Tuning a nanobody against a bacterial rubredoxin-like protein

The target, a rubredoxin-like domain-containing protein from bacteria: MVNNEELYFCRVCGFRYYNLPWGENNDNPSREICPCCGVEFGYEDSNLLGIQHYRKKWLETGTKWFEPRERPDDWSLEKQLDQIPEQYKYENL

The starting binder, a 118-residue nanobody: QVQLVESGGGLVQAGGSLRLSCAASGFTVSGRLMAWFRRAPGKEREFVAAIFWSSGIIFYTDSVKGRFTISRDHAKNTVSLQMNSLRPEDTAVYYCATGPSVTDMDYWGQGTRVTVSA

Predicted structure:
Amino acid sequence: MVNNEELYFCRVCGFRYYNLPWGENNDNPSREICPCCGVEFGYEDSNLLGIQHYRKKWLETGTKWFEPRERPDDWSLEKQLDQIPEQYKYENL
Amino acid sequence: QVQLVESGGGLVQAGGSLRLSCAASGFTVSGRLMAWFRRAPGKEREFVAAIFWSSGIIFYTDSVKGRFTISRDHAKNTVSLQMNSLRPEDTAVYYCATGPSVTDMDYWGQGTRVTVSA
């Protein structure tokens, strides 16, 4: 058994989800909603442009939590963004 | 004493380029977002571009994407904005800012004027 920790993280905001947003092979979206940024797994986060567009909107509007009660007391935006898997992290120029 | 000092503004013809620079002093910018905002005549200040200092995540407002490039220099504690293919609607005072998020900026520079002539 090999469990890739990257598979637990929201592609948009880096929130560590309790389940696998895109399944064990990173290709089967759960259709669940990230409690942090509110993205639906399998919709806007299906390709890099959609990820970047959703992230930009979320960052511009104050990084509000979709489920505010899920926010840790010591939450750090920059630390969470560091958790985004590398392939989704950077915007193409 | 925290200071942000912008430089590089000026007058340029449409289609031209300018490079803005923002030097941060008085603290380490680690753990912060560095951003450029602009205020055009008669308009409210609007977000232009941002870079997270540690992670390197970058994002831009739609109207400048593909034309402007934000970058950082850790050794100099500076953030730069390379502005290419400038348009008259890019005319504004450009402000450097830093804070925990786009909606929570706690330090601002004085601004540098960019004028793009037709």
């Amino acid at each position: 058994m090999v469990n890739n920790e990257e598979l637990y993280f929201c592609r948009v905001c880096g929130f560590r989800y309790y389940n696998l947003p895109w399944g064990e092979n990173n290709d089967n979206p759960s259709r669940e909603i990230c409690p942090c940024c509110g993205v639906e797994f399998g919709y806007e986060d299906s390709n890099l442009l959609g990820i970047q567009h959703y992230r930009k909107k979320w960052l511009e509007t104050g990084t509000k939590w979709f489920e505010p009660r899920e926010r840790p007391d010591d939450w750090s935006l920059e630390k969470q963004l560091d958790q985004i898997p590398e392939q989704y992290k950077y915007e193409n120029l | 004493q925290v200071q942000l000092v912008e430089s590089g503004g000026g007058l340029v013809q449409a289609g031209g380029s300018l490079r803005l620079s923002c030097a941060a002093s008085g603290f380490t910018v680690s753990g912060r977002l560095m951003a450029w905002f602009r205020r055009a005549p008669g308009k409210e200040r609007e977000f232009v571009a941002a870079i997270f200092w540690s992670s390197g995540i970058i994002f831009y407002t739609d109207s400048v994407k593909g034309r402007f490039t934000i970058s950082r220099d850790h050794a100099k504690n500076t953030v730069s904005l390379q502005m290419n293919s400038l348009r008259p609607e890019d005319t504004a005072v450009y402000y450097c800012a830093t804070g925990p998020s786009v909606t929570d900026m706690d330090y601002w520079g004085q601004g540098t004027r960019v004028t793009v002539s037709a």

The target site includes helical residues from Arg55 to Thr61, from Leu77 to Asp82 and at Lys89, with loop residues such as Gly62, Thr63, Tyr90 and Glu91. Nothing here is measured in a lab: every structure and outcome is a computer prediction.

Numbering runs sequentially along each chain and follows no antibody scheme. Every replacement is in the binder, and each mutant is compared with the parent, the best design so far.

Imagine changing isoleucine 57 to leucine in CDR2 and threonine 103 to histidine in CDR3. The starting binder cannot be placed reliably on the target, so its contacts are unknown. How does affinity compare?

Result: Predicted affinity is lower, and the parent stays. The mutant cannot be placed either, so no contacts explain the drop.

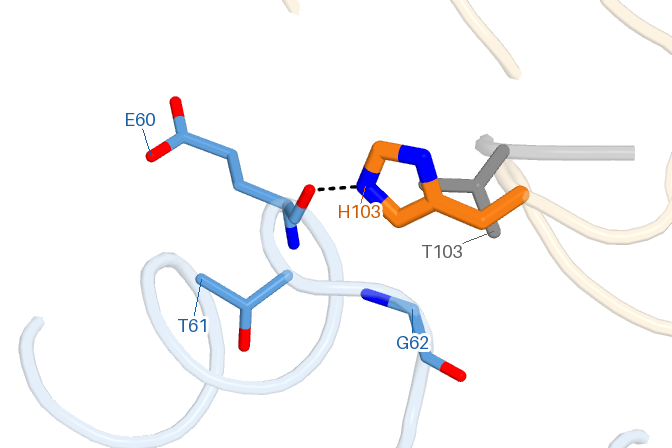
Threonine 103 to histidine, with the old side chain gray, the new one orange, and target Glu60, Thr61 and Gly62 blue. Each close-up shows one of several predicted models, with close polar atoms joined by dashes; the text counts only contacts that most of the models share.

Does changing serine 55 to asparagine in CDR2 and valine 102 to isoleucine in CDR3, both without known partners, raise binding?

Result: It doesn't; predicted binding is about flat, and the parent stays. Both replacements add a little bulk while preserving chemical character, and placement remains uncertain.

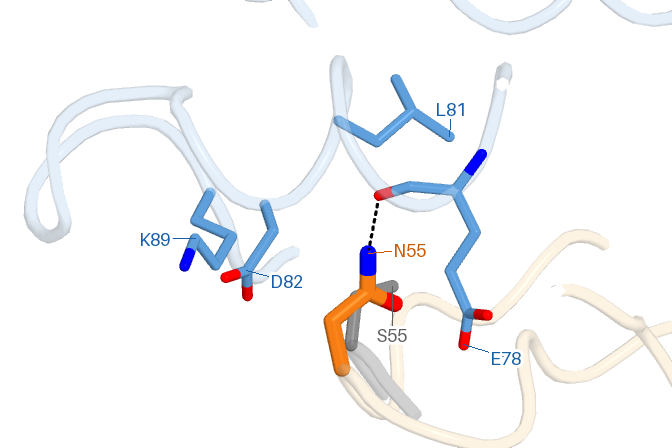
Serine 55 to asparagine, with target Glu78, Leu81, Asp82 and Lys89.

Would the binder bind better or worse after changing phenylalanine 52 to valine and tryptophan 53 to lysine, CDR2 neighbours whose contacts are unknown?

Result: Worse, the prediction says. Losing two aromatic rings may remove useful packing surface, but there is no dependable structure to check.

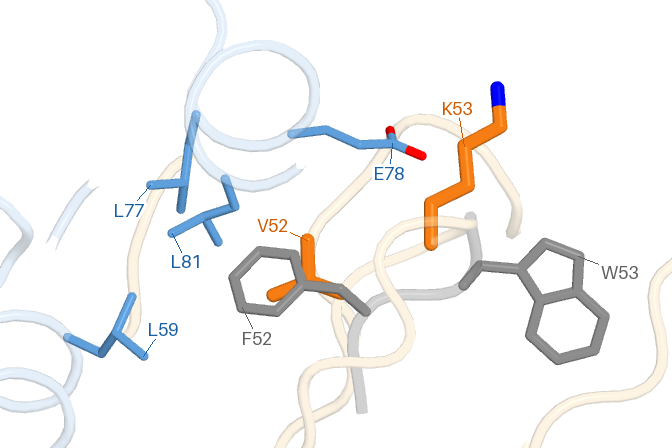
Phenylalanine 52 to valine and tryptophan 53 to lysine, with target Leu59, Leu77, Glu78 and Leu81.

How is the favourability of binding affected by changing tryptophan 53 to arginine and serine 55 to lysine, in the same unplaced CDR2?

Result: Computed favourability goes up greatly, and this mutant becomes the parent. It has a defined position, with binder Arg53 resting against target Glu78, sharing a backbone hydrogen bond with it and forming a salt bridge to target Asp82. Binder Lys55 only grazes target Lys89. Matching a positive side chain to an acidic patch plausibly helps, though the two replacements' effects cannot be separated.

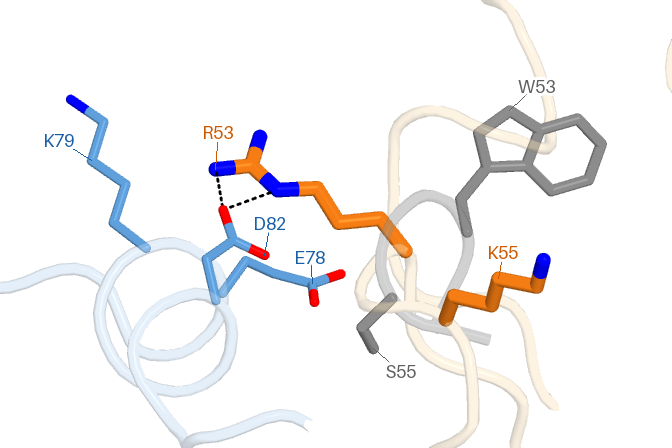
Tryptophan 53 to arginine and serine 55 to lysine, superimposed beside target Glu78, Lys79 and Asp82.

Binder Ile57 lies against target Leu81 and Lys89, while binder Val102 just reaches target Leu59. Does changing isoleucine 57 to leucine and valine 102 to isoleucine improve binding, or is it a liability?

Result: It improves predicted binding, and both replacements are carried forward. Binder Leu57 keeps the old partners and adds target Arg55, binder Ile102 settles against target Leu59, and framework Tyr60 gains a backbone hydrogen bond to target Lys56. Shifted branching and an extra carbon probably give a closer fit. Each replacement appears earlier in a mutant that brings no gain, so context seems to matter.

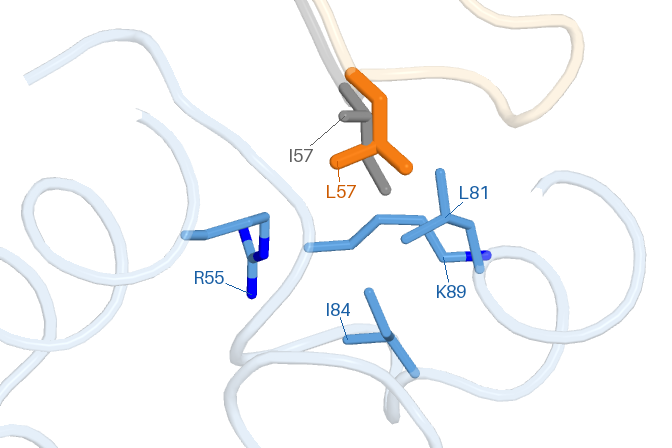
Isoleucine 57 to leucine, with target Arg55, Leu81, Ile84 and Lys89.

Binder Arg53 engages target Glu78 and Asp82, and its CDR2 neighbour Ser54 hydrogen bonds to that aspartate. After changing arginine 53 to tryptophan and serine 54 to asparagine, how does the mutant compare with the parent?

Result: It is predicted to bind far worse and has no reliable placement. Tryptophan cannot form a salt bridge and asparagine alters hydrogen bond geometry, so both links to target Asp82 may be lost.

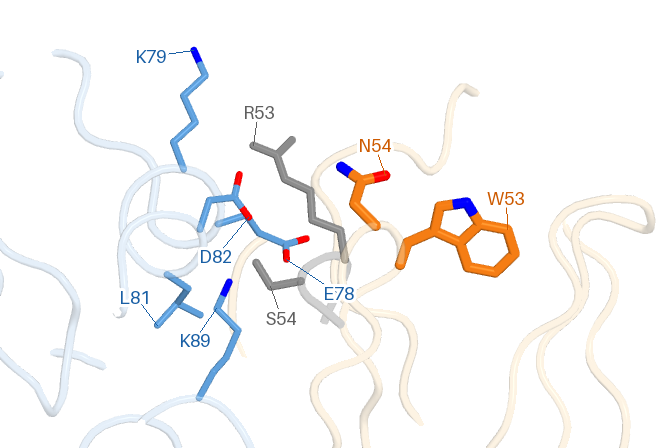
Arginine 53 to tryptophan and serine 54 to asparagine, superimposed beside target Glu78, Leu81 and Asp82.

In CDR2, Gly56 shares a backbone-to-backbone hydrogen bond with target Glu91, and Phe59 lies against target Arg55, Lys56, Leu59 and Glu91. Imagine changing glycine 56 to valine and phenylalanine 59 to leucine. How does affinity compare?

Result: Predicted affinity is lower. Binder Val56 contacts target Lys89 but lacks the hydrogen bond, and the new leucine keeps only target Lys56 and Leu59. Framework Lys65 gains contact with target Leu93, apparently too little to compensate. Valine may restrict the backbone, while leucine covers less surface than the ring.

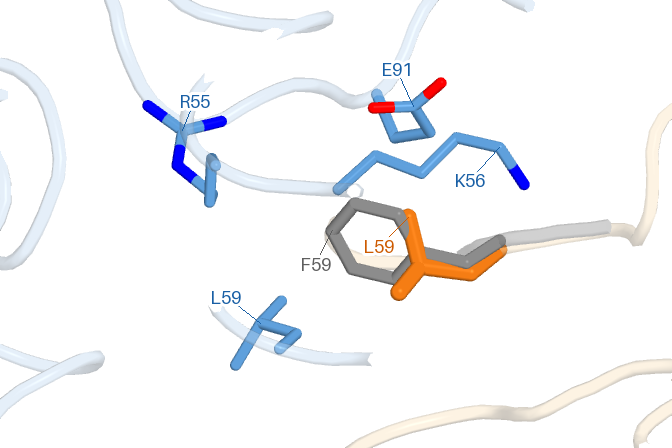
Phenylalanine 59 to leucine, with target Arg55, Lys56, Leu59 and Glu91.

Binder Lys55 brushes target Lys89 and Tyr90, and binder Thr103 rests on target Gly62. Does changing lysine 55 to serine and threonine 103 to glycine raise binding?

Result: It doesn't; predicted binding falls sharply, and placement becomes uncertain. Glycine may loosen CDR3 and lose its packing, and dropping a positive charge may reduce attraction to the target's acidic residues.

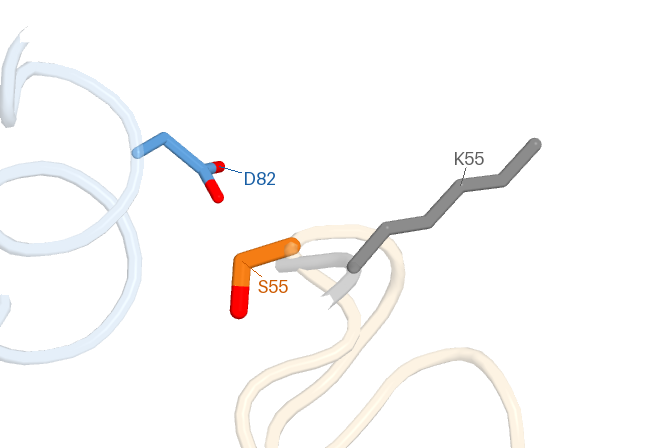
Lysine 55 to serine, with target Asp82.

Arg32 in CDR1 lightly touches target Glu78, and binder Thr103 meets target Gly62. Would binding be better or worse after changing arginine 32 to lysine and threonine 103 to serine?

Result: Far worse, by prediction, with no dependable structure. Charge and hydroxyl are both preserved, so the shape of arginine or threonine's methyl group may matter. The parent's modest contacts do not explain so large a loss.

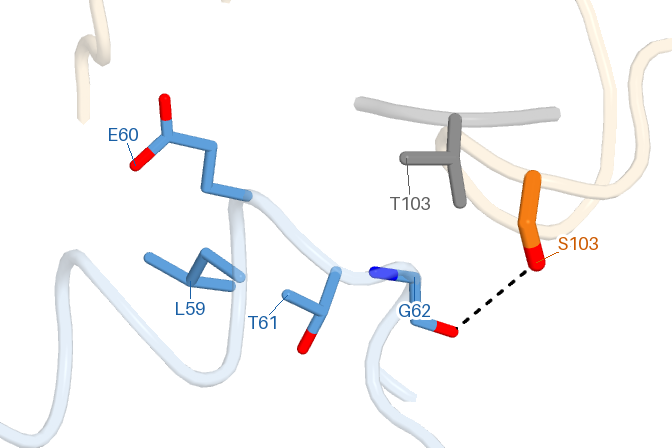
Threonine 103 to serine, with target Leu59, Glu60, Thr61 and Gly62.

In CDR3, Ser101 skims target Thr63 and Leu77, and Thr103 sits on target Gly62. How is the favourability of binding affected by changing serine 101 to glutamine and threonine 103 to valine?

Result: Computed favourability goes down. Binder Gln101 contacts target Gly62 and hydrogen bonds to target Thr63, and the valine preserves threonine's packing. However, framework Tyr60 loses its backbone hydrogen bond to target Lys56, suggesting that a local gain can disturb the fit elsewhere.

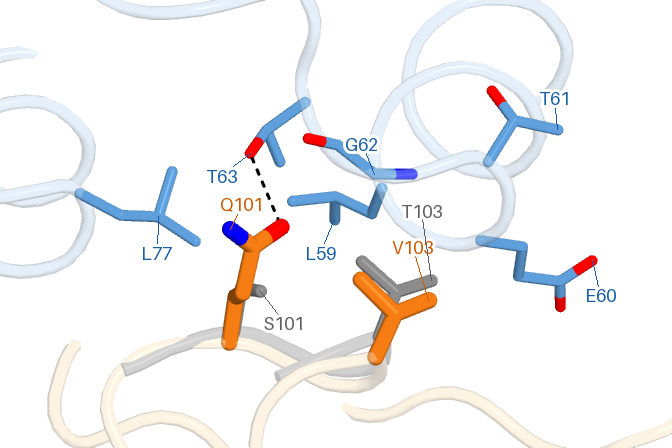
Serine 101 to glutamine and threonine 103 to valine, with target Gly62, Thr63 and Leu77.

Binder Arg53 holds target Glu78 and Asp82, while binder Lys55 grazes target Lys89 and Tyr90. Does changing arginine 53 to lysine and lysine 55 to aspartate improve binding, or is it a liability?

Result: It is a large predicted liability, leaving the binder's position unresolved. Lysine lacks arginine's broad hydrogen bonding group, and the new aspartate may be repelled by the acidic patch.

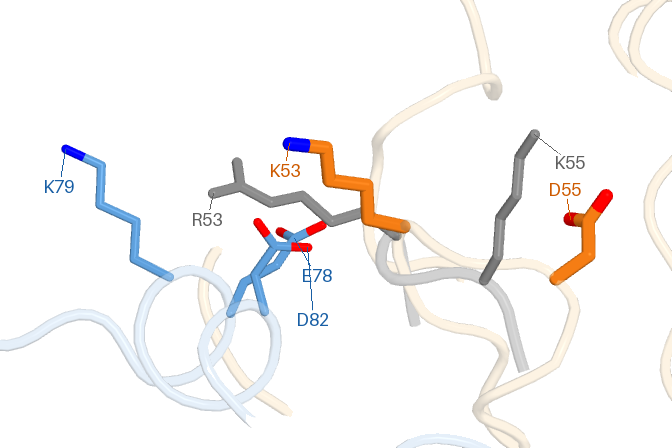
Arginine 53 to lysine and lysine 55 to aspartate, with target Glu78, Lys79 and Asp82.

In CDR3, Pro100 just reaches target Leu77, and Thr103 lies against target Gly62. After changing proline 100 to serine and threonine 103 to aspartate, how does the mutant compare with the parent?

Result: It is expected to bind far worse, and its contacts cannot be assigned. Losing proline may make the loop floppier, and a negative charge may sit poorly near target Glu60.

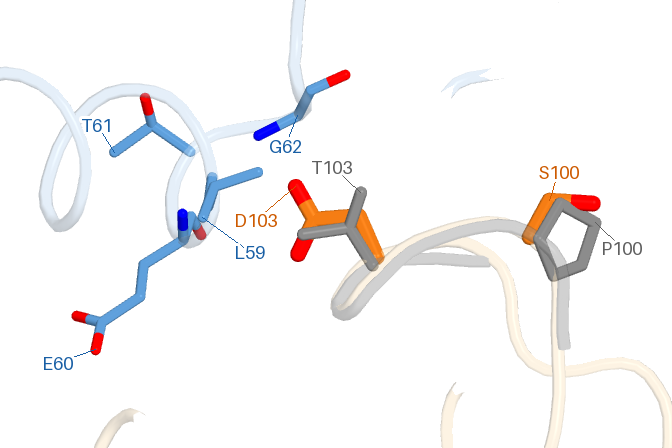
Proline 100 to serine and threonine 103 to aspartate, superimposed beside target Leu59 through Gly62.

Imagine changing arginine 32 to serine and threonine 103 to serine, where the parent brushes target Glu78 and rests on target Gly62, respectively. How does affinity compare?

Result: Predicted affinity is far lower, with no clear placement. Both mutants carrying Ser103 fare badly, but both also lose binder Arg32, so either position could be responsible.

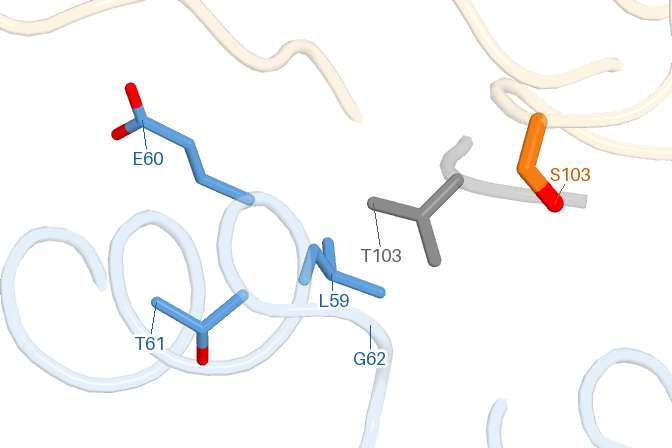
Threonine 103 to serine, with target Leu59 through Gly62.

Binder Ser54 hydrogen bonds to target Asp82, and binder Ser101 lightly meets target Thr63 and Leu77. Does changing serine 54 to lysine and serine 101 to aspartate raise binding?

Result: It doesn't; it greatly lowers predicted binding, and no reliable complex emerges. Although lysine complements aspartate in charge, it may be too long for serine's place. The new charge near target Leu77 could also be costly.

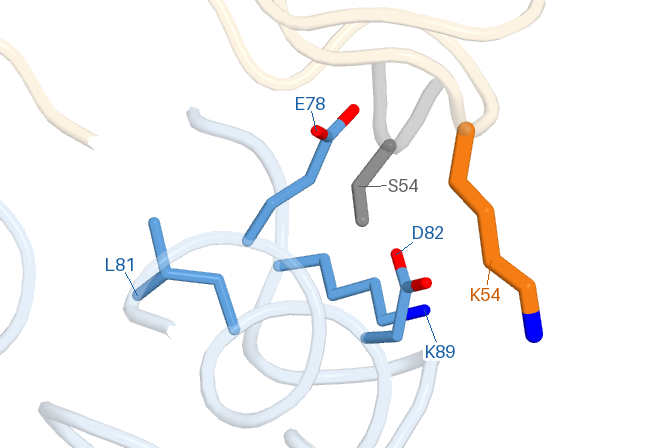
Serine 54 to lysine, with target Glu78, Leu81, Asp82 and Lys89.

Would binding be better or worse after changing serine 54 to asparagine and proline 100 to leucine, given that the serine hydrogen bonds to target Asp82 and the proline skims target Leu77?

Result: Far worse, as modelled. Binder Asn54 only grazes target Asp82, without the hydrogen bond, and binder Leu100 still barely reaches target Leu77. Framework Phe47 loses contact with target Glu60, and framework Tyr60 loses its bond to target Lys56. The loop replacements seem to shift the wider interface.

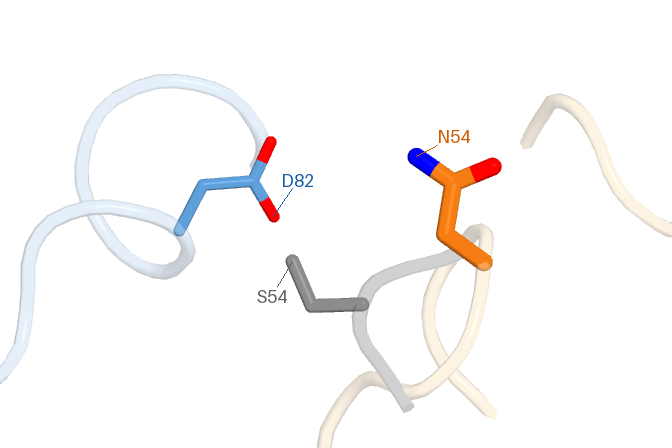
Serine 54 to asparagine, superimposed beside target Asp82.

Binder Phe52 nestles against target Leu59, Glu78 and Leu81, and binder Gly56 bonds to the backbone of target Glu91. How is the favourability of binding affected by changing phenylalanine 52 to leucine and glycine 56 to serine?

Result: Computed favourability goes down steeply, and placement is uncertain. Leucine may fail to span the two target helices as the ring does, and serine may constrain the turn.

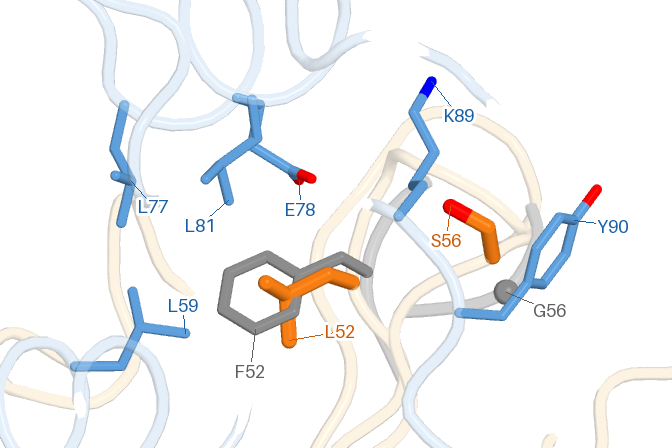
Phenylalanine 52 to leucine and glycine 56 to serine, superimposed beside target Leu59, Glu78, Leu81 and Lys89.

Binder Arg32 brushes target Glu78, while binder Arg53 bonds to that glutamate and to target Asp82. Does changing arginine 32 to tyrosine and arginine 53 to leucine improve binding, or is it a liability?

Result: It is a severe predicted liability, with no trustworthy structure. Removing two positive charges beside the acidic patch, including the salt bridge partner, is the likely cause.

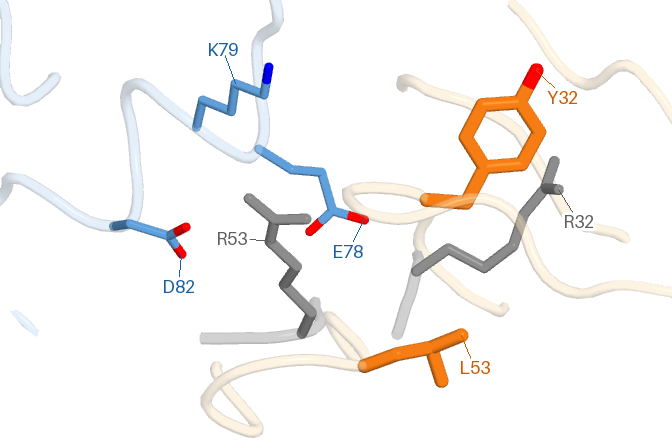
Arginine 32 to tyrosine and arginine 53 to leucine, superimposed beside target Glu78, Lys79 and Asp82.

Binder Lys55 skims target Lys89 and Tyr90, and binder Ile102 presses against target Leu59. After changing lysine 55 to asparagine and isoleucine 102 to threonine, how does the mutant compare with the parent?

Result: It is predicted to bind far worse and cannot be positioned with confidence. Smaller, polar threonine is probably a poor partner for the target's leucine, and the lost charge may contribute.

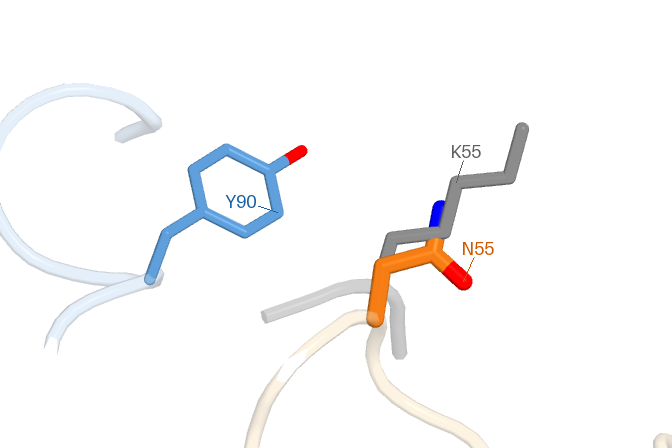
Lysine 55 to asparagine, with target Tyr90.

Binder Gly56 pairs with the backbone of target Glu91, and binder Ser101 grazes target Thr63 and Leu77. Imagine changing glycine 56 to tyrosine and serine 101 to phenylalanine. How does affinity compare?

Result: Predicted affinity is far lower, and the contacts are undetermined. Large rings in place of two small residues may crowd the interface or distort the loops.

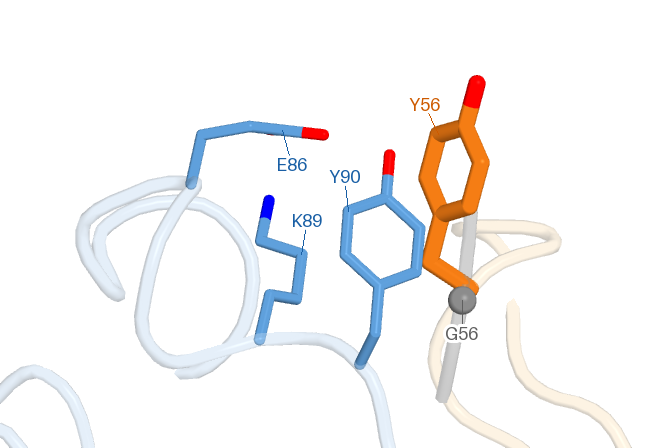
Glycine 56 to tyrosine, superimposed beside target Glu86, Lys89 and Tyr90.

The best design overall carries tryptophan 53 to arginine, serine 55 to lysine, isoleucine 57 to leucine and valine 102 to isoleucine. It is predicted to bind far better than the start, with moderate confidence in its interface.

Its sequence: QVQLVESGGGLVQAGGSLRLSCAASGFTVSGRLMAWFRRAPGKEREFVAAIFRSKGLIFYTDSVKGRFTISRDHAKNTVSLQMNSLRPEDTAVYYCATGPSITDMDYWGQGTRVTVSA

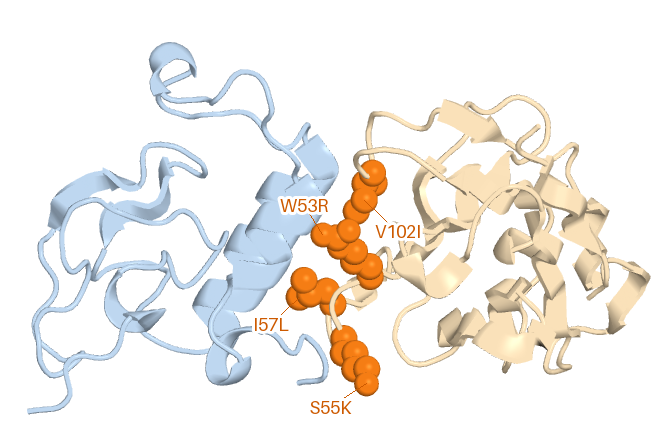
The whole final complex, with the target pale blue, the binder pale orange and side chains that differ from the start as orange spheres.

The predictions favour an interface centred on CDR2, though paired replacements leave each position's share an inference. At target Glu78 and Asp82, they favour arginine at binder position 53 and a small hydrogen bonding serine at 54. Around target Leu59 and Leu81, they favour aromatic rings at binder positions 52 and 59, with aliphatic Leu57 and Ile102. Glycine at binder position 56 suits backbone pairing with target Glu91, and threonine at 103 suits target Gly62.

Support comes from binder Phe47 against target Glu60, backbone hydrogen bonds involving binder Leu33 and Tyr60, and salt bridges from binder Asp62 and Lys65 to target Lys56 and Glu91, respectively. The predictions also favour keeping binder Arg32, Lys55 and Pro100 despite their light contacts. They argue against adding acidic residues to these loops, shrinking the two CDR2 phenylalanines, or enlarging the small residues at binder positions 54, 56 and 101.